Shaping a Helical Minibinder for a RICIN Domain

A surface that mixes aromatic rings and prolines with polar side chains and exposed backbone poses a chemical problem: a binder must cover the nonpolar parts without stranding polar groups away from water. Our target, a RICIN domain-containing protein from Streptomyces, presents such a surface across its loops and strands. The binder has 74 residues and meets it with two helices.

Target sequence: MAIESGTYFIKCAAYADRVLDLSGGITAPNVPVIGWHWQKSENQKWEITQTHSPYEVIIRSVLGELFLNLSTDRSYPPKLAVQPFYVVWSLAPVAENAYRVSYPGTLQVATLSSDSEGTQAIIESGTLSPSQEWLFERA

Starting binder sequence: DEEEEESEAELEELEQQLEFFRPALSNMLKSMADSKKDKKDGKISKAMLEQFAAFLYNFAQILAEIEEEAEEAQ

Computed backbone of the complex, before any changes:
């Protein structure tokens, strides 16, 4: 099922109360994208824009021209942050309302490795774990 | 024996980082080019240049470490 363009909360399927959150609501390059409790705040809202297909999307913070992308902090697995450059993420349906969010050109997917608040999202090789499955809920 | 095993494990981790390097660089270059076309004056912002430079620096360090570890593993 394709995701329509619009504004969403992006909820981790593994943990009942964790969404992708622009850390501290800070609107600057390379600010971490973390898992946080769902507050429905603006820094937890993401503008999804379809591109070449309904399963290929750009993910932008509603707070500015800052896009879900890779952190420039050196780490492995790579961490996620906002950047002034977008990439086109691939959404692969896993269940009725859950998707894997794949980094283009790789087999690696967005992952939240812990339910600890403030855990920075990463990308890593896909497993069958719900920690790599994301629910897009209309804001 | 254990030291050799640890050295090979470290090289394997660096090679996993390098395996990611090429598509990440390609995606970054595409994004920069696309973002430049979306700008009125066709210029790349300072913020974009700073993040791109940081990205390149990190990958250069990974390559240097792979070369160093590969020499130590011989």
């Amino acid at each position: 099922m394709a995701i329509e363009s619009g504004t969403y909360f992006i909820k981790c399927a593994a943990y009942a109360d964790r969404v992708l959150d622009l850390s501290g609501g800070i609107t600057a390059p390379n600010v971490p994208v973390i898992g946080w409790h769902w507050q429905k705040s603006e820094n937890q809202k993401w503008e999804i824009t379809q591109t070449h297909s309904p399963y290929e999307v750009i993910i932008r913070s509603v707070l500015g021209e800052l896009f879900l992308n890779l952190s420039t902090d050196r780490s492995y697995p790579p961490k996620l942050a906002v950047q002034p450059f977008y990439v086109v993420w691939s959404l692969a349906p896993v269940a009725e309302n859950a998707y894997r969010v794949s980094y283009p050109g790789t087999l690696q997917v967005a992952t939240l490795s812990s339910d600890s608040e403030g855990t920075q999202a990463i990308i890593e090789s896909g497993t069958l774990s719900p920690s790599q499955e994301w629910l897009f809920e209309r804001a | 024996d254990e030291e050799e095993e640890e050295s090979e494990a470290e090289l394997e981790e660096l090679e996993q980082q390098l395996e990611f390097f090429r598509p990440a660089l390609s995606n970054m270059l595409k994004s920069m080019a696309d973002s430049k076309k979306d700008k009125k004056d066709g210029k790349i912002s300072k913020a974009m240049l700073e993040q791109f430079a940081a990205f390149l620096y990190n990958f250069a360090q990974i390559l240097a470490e792979i070369e160093e570890e590969a020499e130590e593993a011989q």

Every structure and binding effect described here is a computer prediction, not a measurement. Each mutant is built on, and compared with, the current lead, meaning the best design so far.

1. Changing Pro23 to Leu in the binder's first helix ranks better, and the mutant becomes the current lead. Proline rests against target Thr106, whereas leucine only grazes Thr106 and Tyr103, so direct contact hardly explains the gain. Proline lacks the amide hydrogen that helices use, and removing it may let this helix settle differently. Indeed, binder Phe20 shifts from target Leu70 and Tyr103 toward Tyr76.

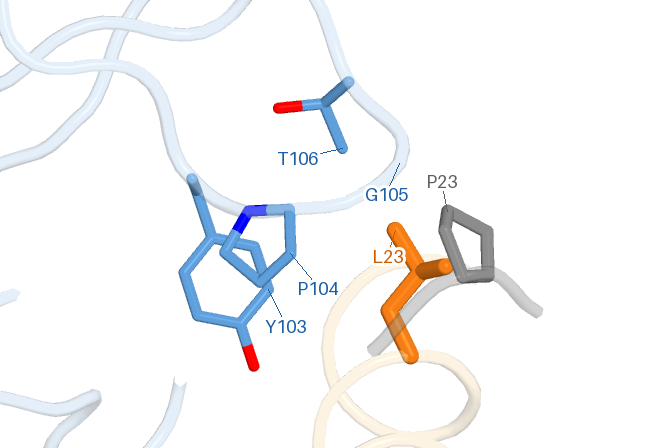
Pro23 to Leu, with the old side chain gray, the new one orange, and target residues Tyr103 through Thr106 blue. Only one of the repeated predictions is pictured each time, with dashes for its possible hydrogen bonds; the text goes by what most predictions agree on, which may be fewer bonds.

2. Gln17 to Leu, also in the first helix, leaves the ranking essentially unchanged and is not kept. A hydrogen bond to the backbone of target Arg74 gives way to packing against Arg74, Ser75 and Pro78. The nonpolar contact plausibly compensates for the lost polar one.

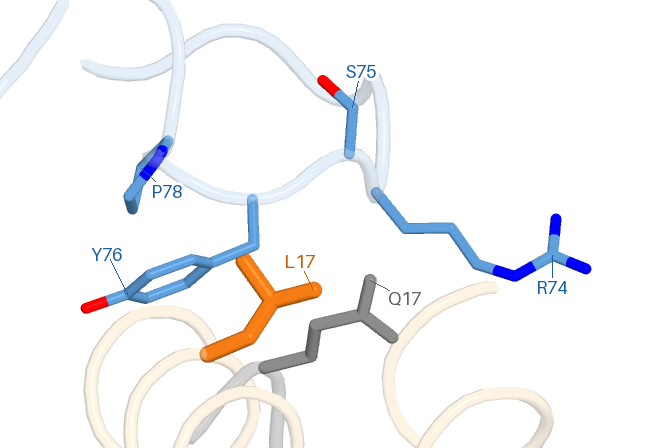
Gln17 to Leu beside target Arg74, Ser75, Tyr76 and Pro78.

3. In the second helix, Ala47 to Leu is computed to be neutral, so alanine stays. The larger side chain touches target Pro29 in place of Pro84, apparently trading one nonpolar contact for another of similar worth.

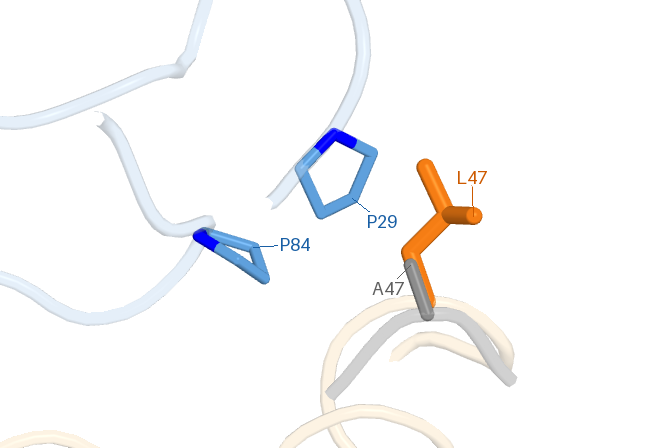
Ala47 to Leu with target Pro29 and Pro84.

4. Asn58 to Tyr, further along the second helix, ranks worse. Both side chains lie against target Arg74, but the hydrogen bond moves from the backbone of target Thr72 to that of Ser75. Binder Glu13 and Gln16 also lose target Tyr76, and binder Gln17 loses its bond to Arg74. Making room for the ring may disturb the neighboring helix.

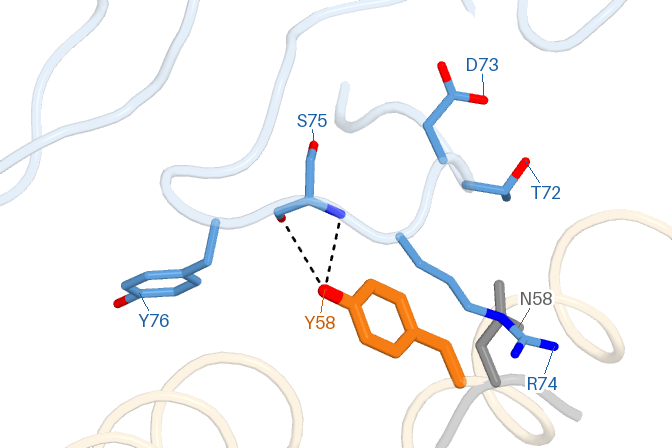
Asn58 to Tyr alongside target residues Thr72 through Tyr76.

5. The substitution Gln17 to Phe is computed to be strongly unfavorable. Glutamine bonds to the backbone of target Arg74, but the mutant cannot be placed reliably, so its contacts are unknown. Since leucine is tolerated, the rigid, bulky ring is a likelier cause than the missing bond.

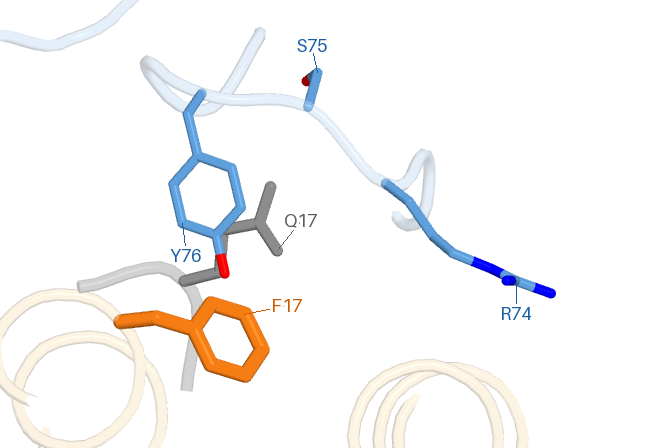
Gln17 to Phe near target Arg74, Ser75 and Tyr76.

6. With Phe20 to Ala in the first helix, the design ranks far worse. In the current lead, the ring lies among target Tyr76, Pro78, Gln108 and Ile123; without it, no convincing complex emerges. A methyl group cannot span that space, which suggests that the ring is an anchor.

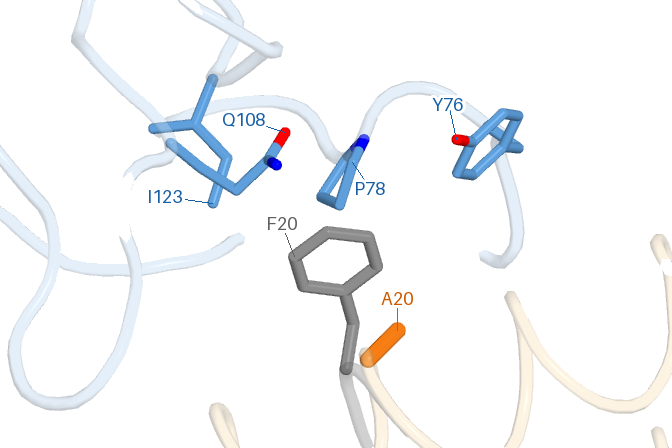
Phe20 to Ala, overlaid on the current lead's pose, with target Tyr76, Pro78, Gln108 and Ile123.

7. Ser31 to Asp, later in the first helix, ranks far worse. Serine sits against target Tyr86 and hydrogen-bonds to its backbone, while the mutant has no dependable binding geometry. Aspartate is larger, charged and normally unable to donate a hydrogen bond, any of which could spoil so close a fit.

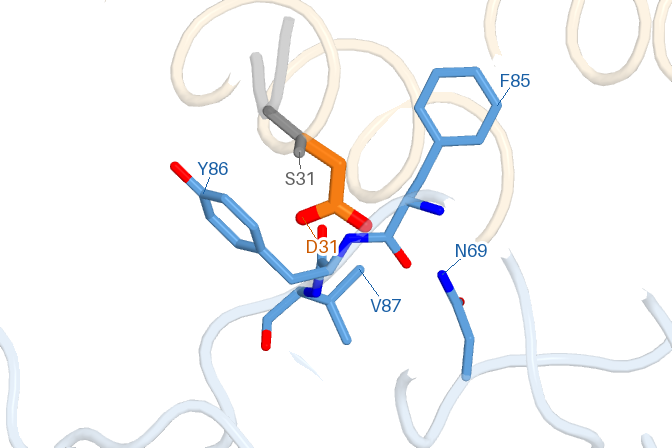
Ser31 to Asp, overlaid on the current lead's pose, with target Asn69, Phe85, Tyr86 and Val87.

8. Asp34 to Glu makes no appreciable difference and is set aside. Either acid only brushes target Tyr86 from the first helix, so extra length at the same charge seems to offer nothing.

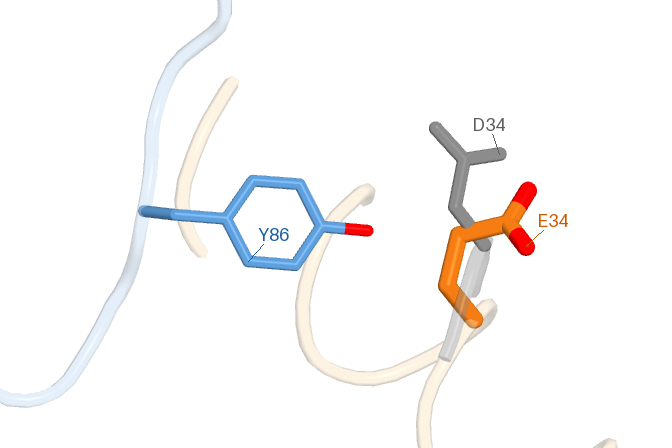
Asp34 to Glu next to target Tyr86.

9. Changing Asn27 to Arg in the first helix is computed to be highly unfavorable. Asparagine touches target Val87 and hydrogen-bonds to Tyr103. The mutant's placement is uncertain, perhaps because a long, charged side chain fits poorly among these largely nonpolar neighbors.

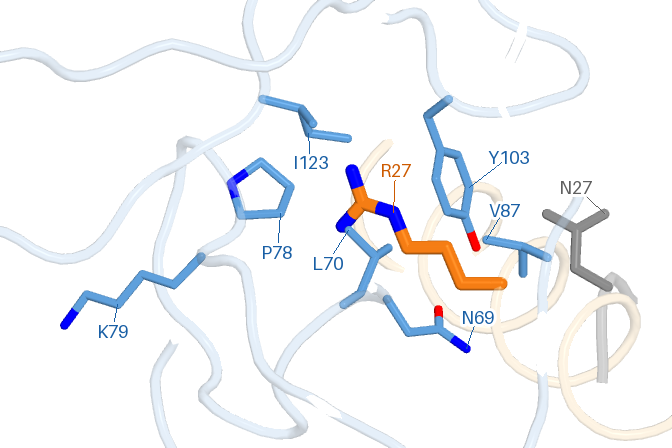
Asn27 to Arg, overlaid on the current lead's pose, amid target residues including Leu70, Val87 and Tyr103.

10. Phe21 to His ranks level with the current lead, which stands. This first-helix position loses target Thr72 but keeps Arg74, while binder Phe55 picks up target Leu70. A smaller, more polar ring appears adequate here.

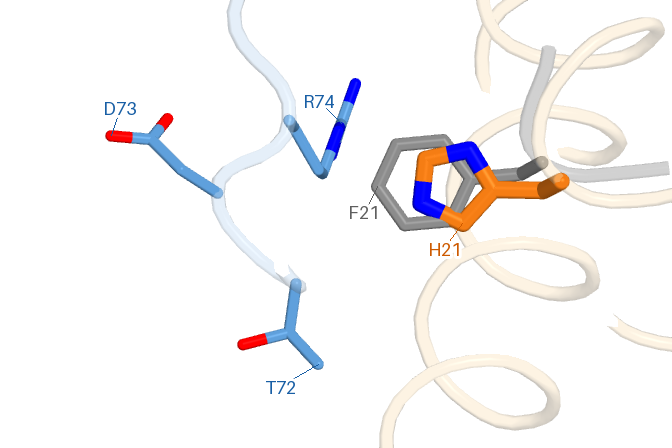
Phe21 to His with target Thr72, Asp73 and Arg74.

11. Met28 to Val, in the first helix, is computed to be unfavorable. Both residues contact target Phe85, but short, branched valine may cover the ring less well than flexible methionine. Contacts shift elsewhere too, with binder Gln17 losing its bond to target Arg74 and binder Asn58 its packing there.

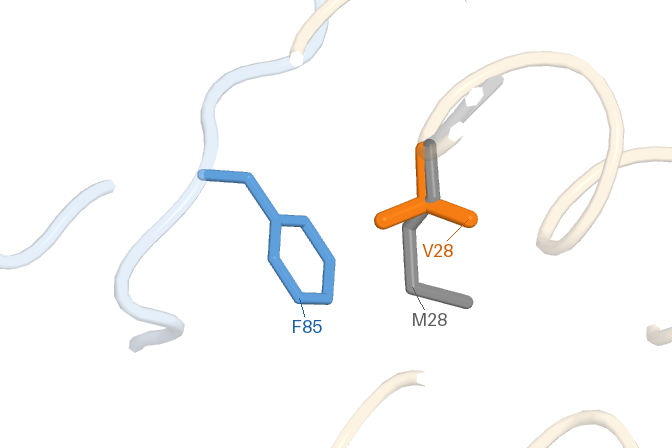
Met28 to Val beside target Phe85.

12. For Asn58 to Gly the ranking holds steady, and asparagine is retained. Glycine gives up the hydrogen bond to the backbone of target Thr72 and scarcely reaches Arg74. That bond seems dispensable, although new contacts, including one from binder Asp34 to target Tyr86, may compensate. Position 58 thus tolerates losing its side chain better than gaining tyrosine's bulk.

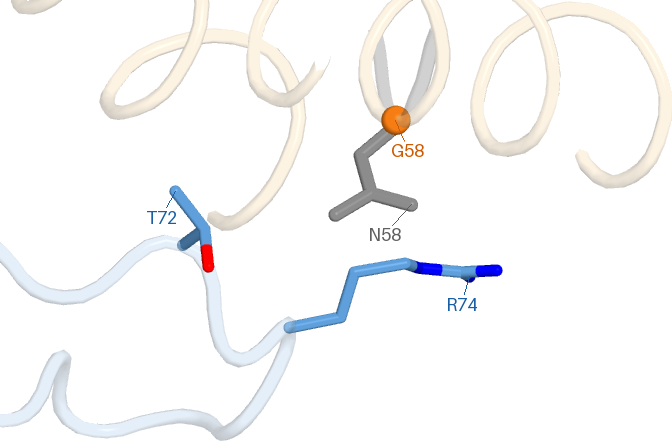
Asn58 to Gly with target Thr72 and Arg74.

13. Leu23 to Val ranks better and is carried forward as the current lead. Where leucine skims target Tyr103 and Thr106, valine nestles against Gly105 and Thr106. Binder Phe20 also regains target Leu70 and Tyr103, though binder Glu13 and Gln16 leave target Tyr76. Valine may offer compact packing against this loop without proline's backbone constraint.

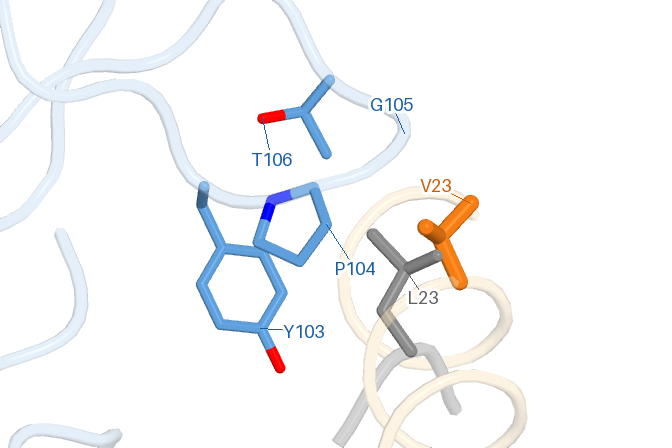
Leu23 to Val beside target residues Tyr103 through Thr106.

14. Lys30 to Arg is computed to be neutral and is not adopted. Neither side chain makes lasting contact with the target from this first-helix position, and the charge is conserved.

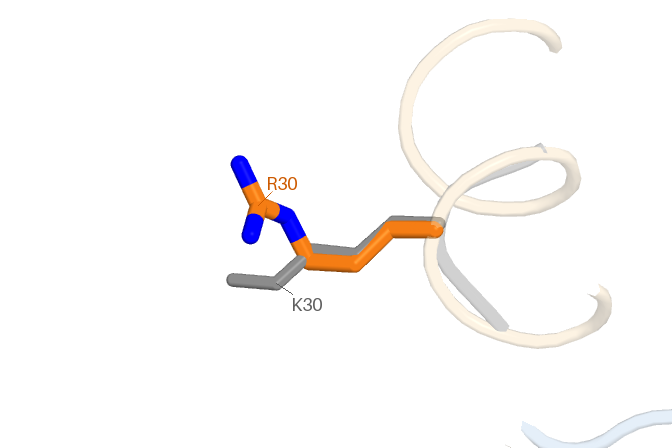
Lys30 to Arg, with no target residue near enough to draw.

15. In the second helix, Phe55 to Ile ranks far worse. Phenylalanine spreads across target Leu70, Ser71, Thr72 and Phe85, whereas isoleucine reaches only Thr72. Hydrophobicity alone seems insufficient without the ring's reach and flat face.

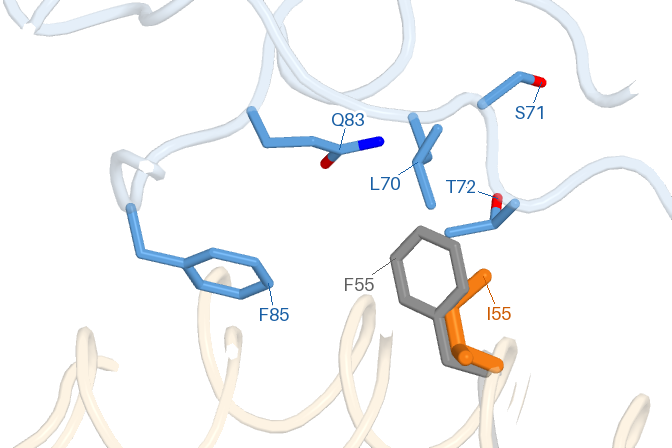
Phe55 to Ile with target Leu70, Ser71, Thr72, Gln83 and Phe85.

16. Ala47 to Arg ranks about the same, leaving the current lead in place. Arginine keeps the contact with target Pro84 and adds Pro29. As with leucine, the size brings no benefit, suggesting a permissive position at the rim.

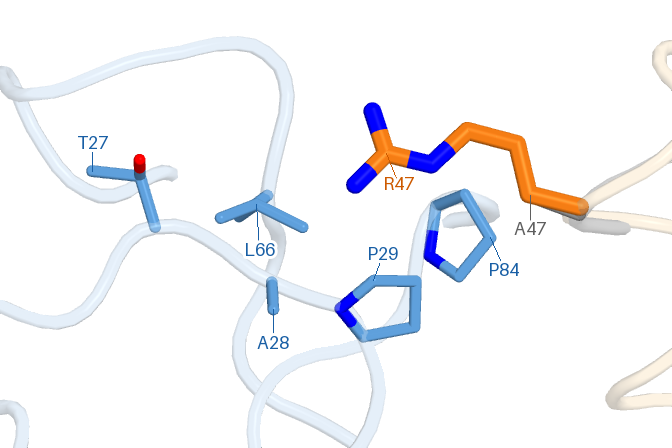
Ala47 to Arg among target residues including Pro29 and Pro84.

17. Phe55 to Tyr is computed to be strongly unfavorable. Tyrosine still touches target Leu70, Ser71 and Thr72, and adds hydrogen bonds to the backbone of Leu70 and Ser71, but it loses Phe85. Binder Phe21 also leaves target Tyr76 and Pro78. Accommodating the hydroxyl probably costs more in packing than the bonds repay.

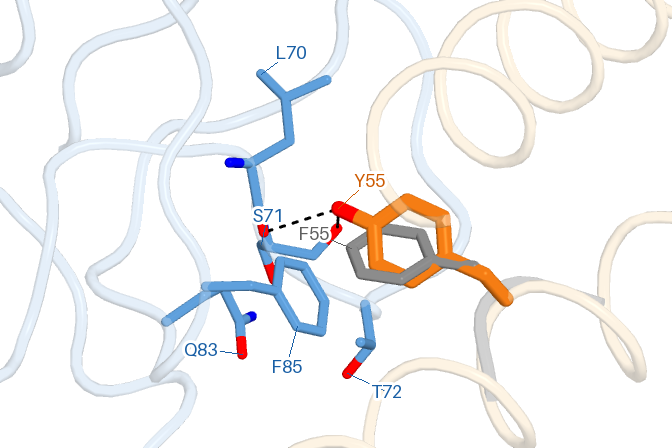
Phe55 to Tyr with target Leu70, Ser71, Thr72, Gln83 and Phe85.

18. The Gln17 to Asp mutant ranks far worse. Aspartate preserves glutamine's contact with target Tyr76 and adds a hydrogen bond to it, yet binder Phe20 and Phe21 both lose that ring. A short, charged group may disrupt the aromatic packing nearby, at a position that accepts neutral glutamine or leucine.

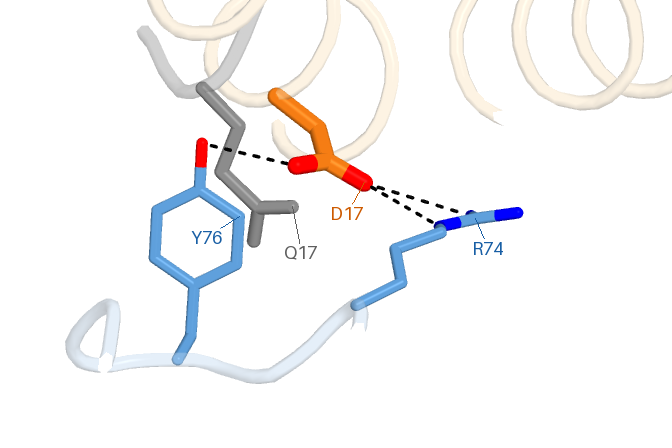
Gln17 to Asp near target Arg74 and Tyr76.

The best design is mutant 13, which ranks far better than the start. It differs only by Pro23 to Val, reached by way of leucine, and its interface is predicted with confidence.

Final binder sequence: DEEEEESEAELEELEQQLEFFRVALSNMLKSMADSKKDKKDGKISKAMLEQFAAFLYNFAQILAEIEEEAEEAQ

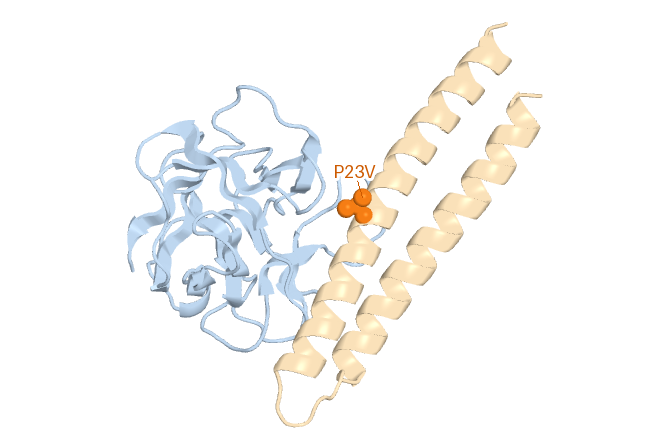
The final complex, with the target pale blue, the binder pale orange and the substituted Val23 side chain as orange spheres.

What does this target want from a binder? The predictions favor a phenylalanine anchor on each helix. Binder Phe20 fills the patch around target Leu70, Tyr76, Pro78, Tyr103 and Ile123, while binder Phe55 bridges target residues 70 to 72 and Phe85. Around them, compact valine is preferred at binder position 23, against target Gly105 and Thr106, and methionine over valine at 28, against target Phe85. Small, neutral polar residues, binder Asn27 and Ser31, suit the backbone of target Pro104 and Tyr86. Binder Glu65 forms a salt bridge with target Arg74, though its contribution is untested.

On the binder, the predictions disfavor alanine at 20, isoleucine or tyrosine at 55, arginine at 27, aspartate at 17 or 31, and the aromatic rings tried at 17 and 58. Positions 21, 30, 34 and 47 accept the substitutions tried without gain. Overall, predicted binding favors a close fit that preserves the aromatic packing, and an extra hydrogen bond is no guarantee of improvement.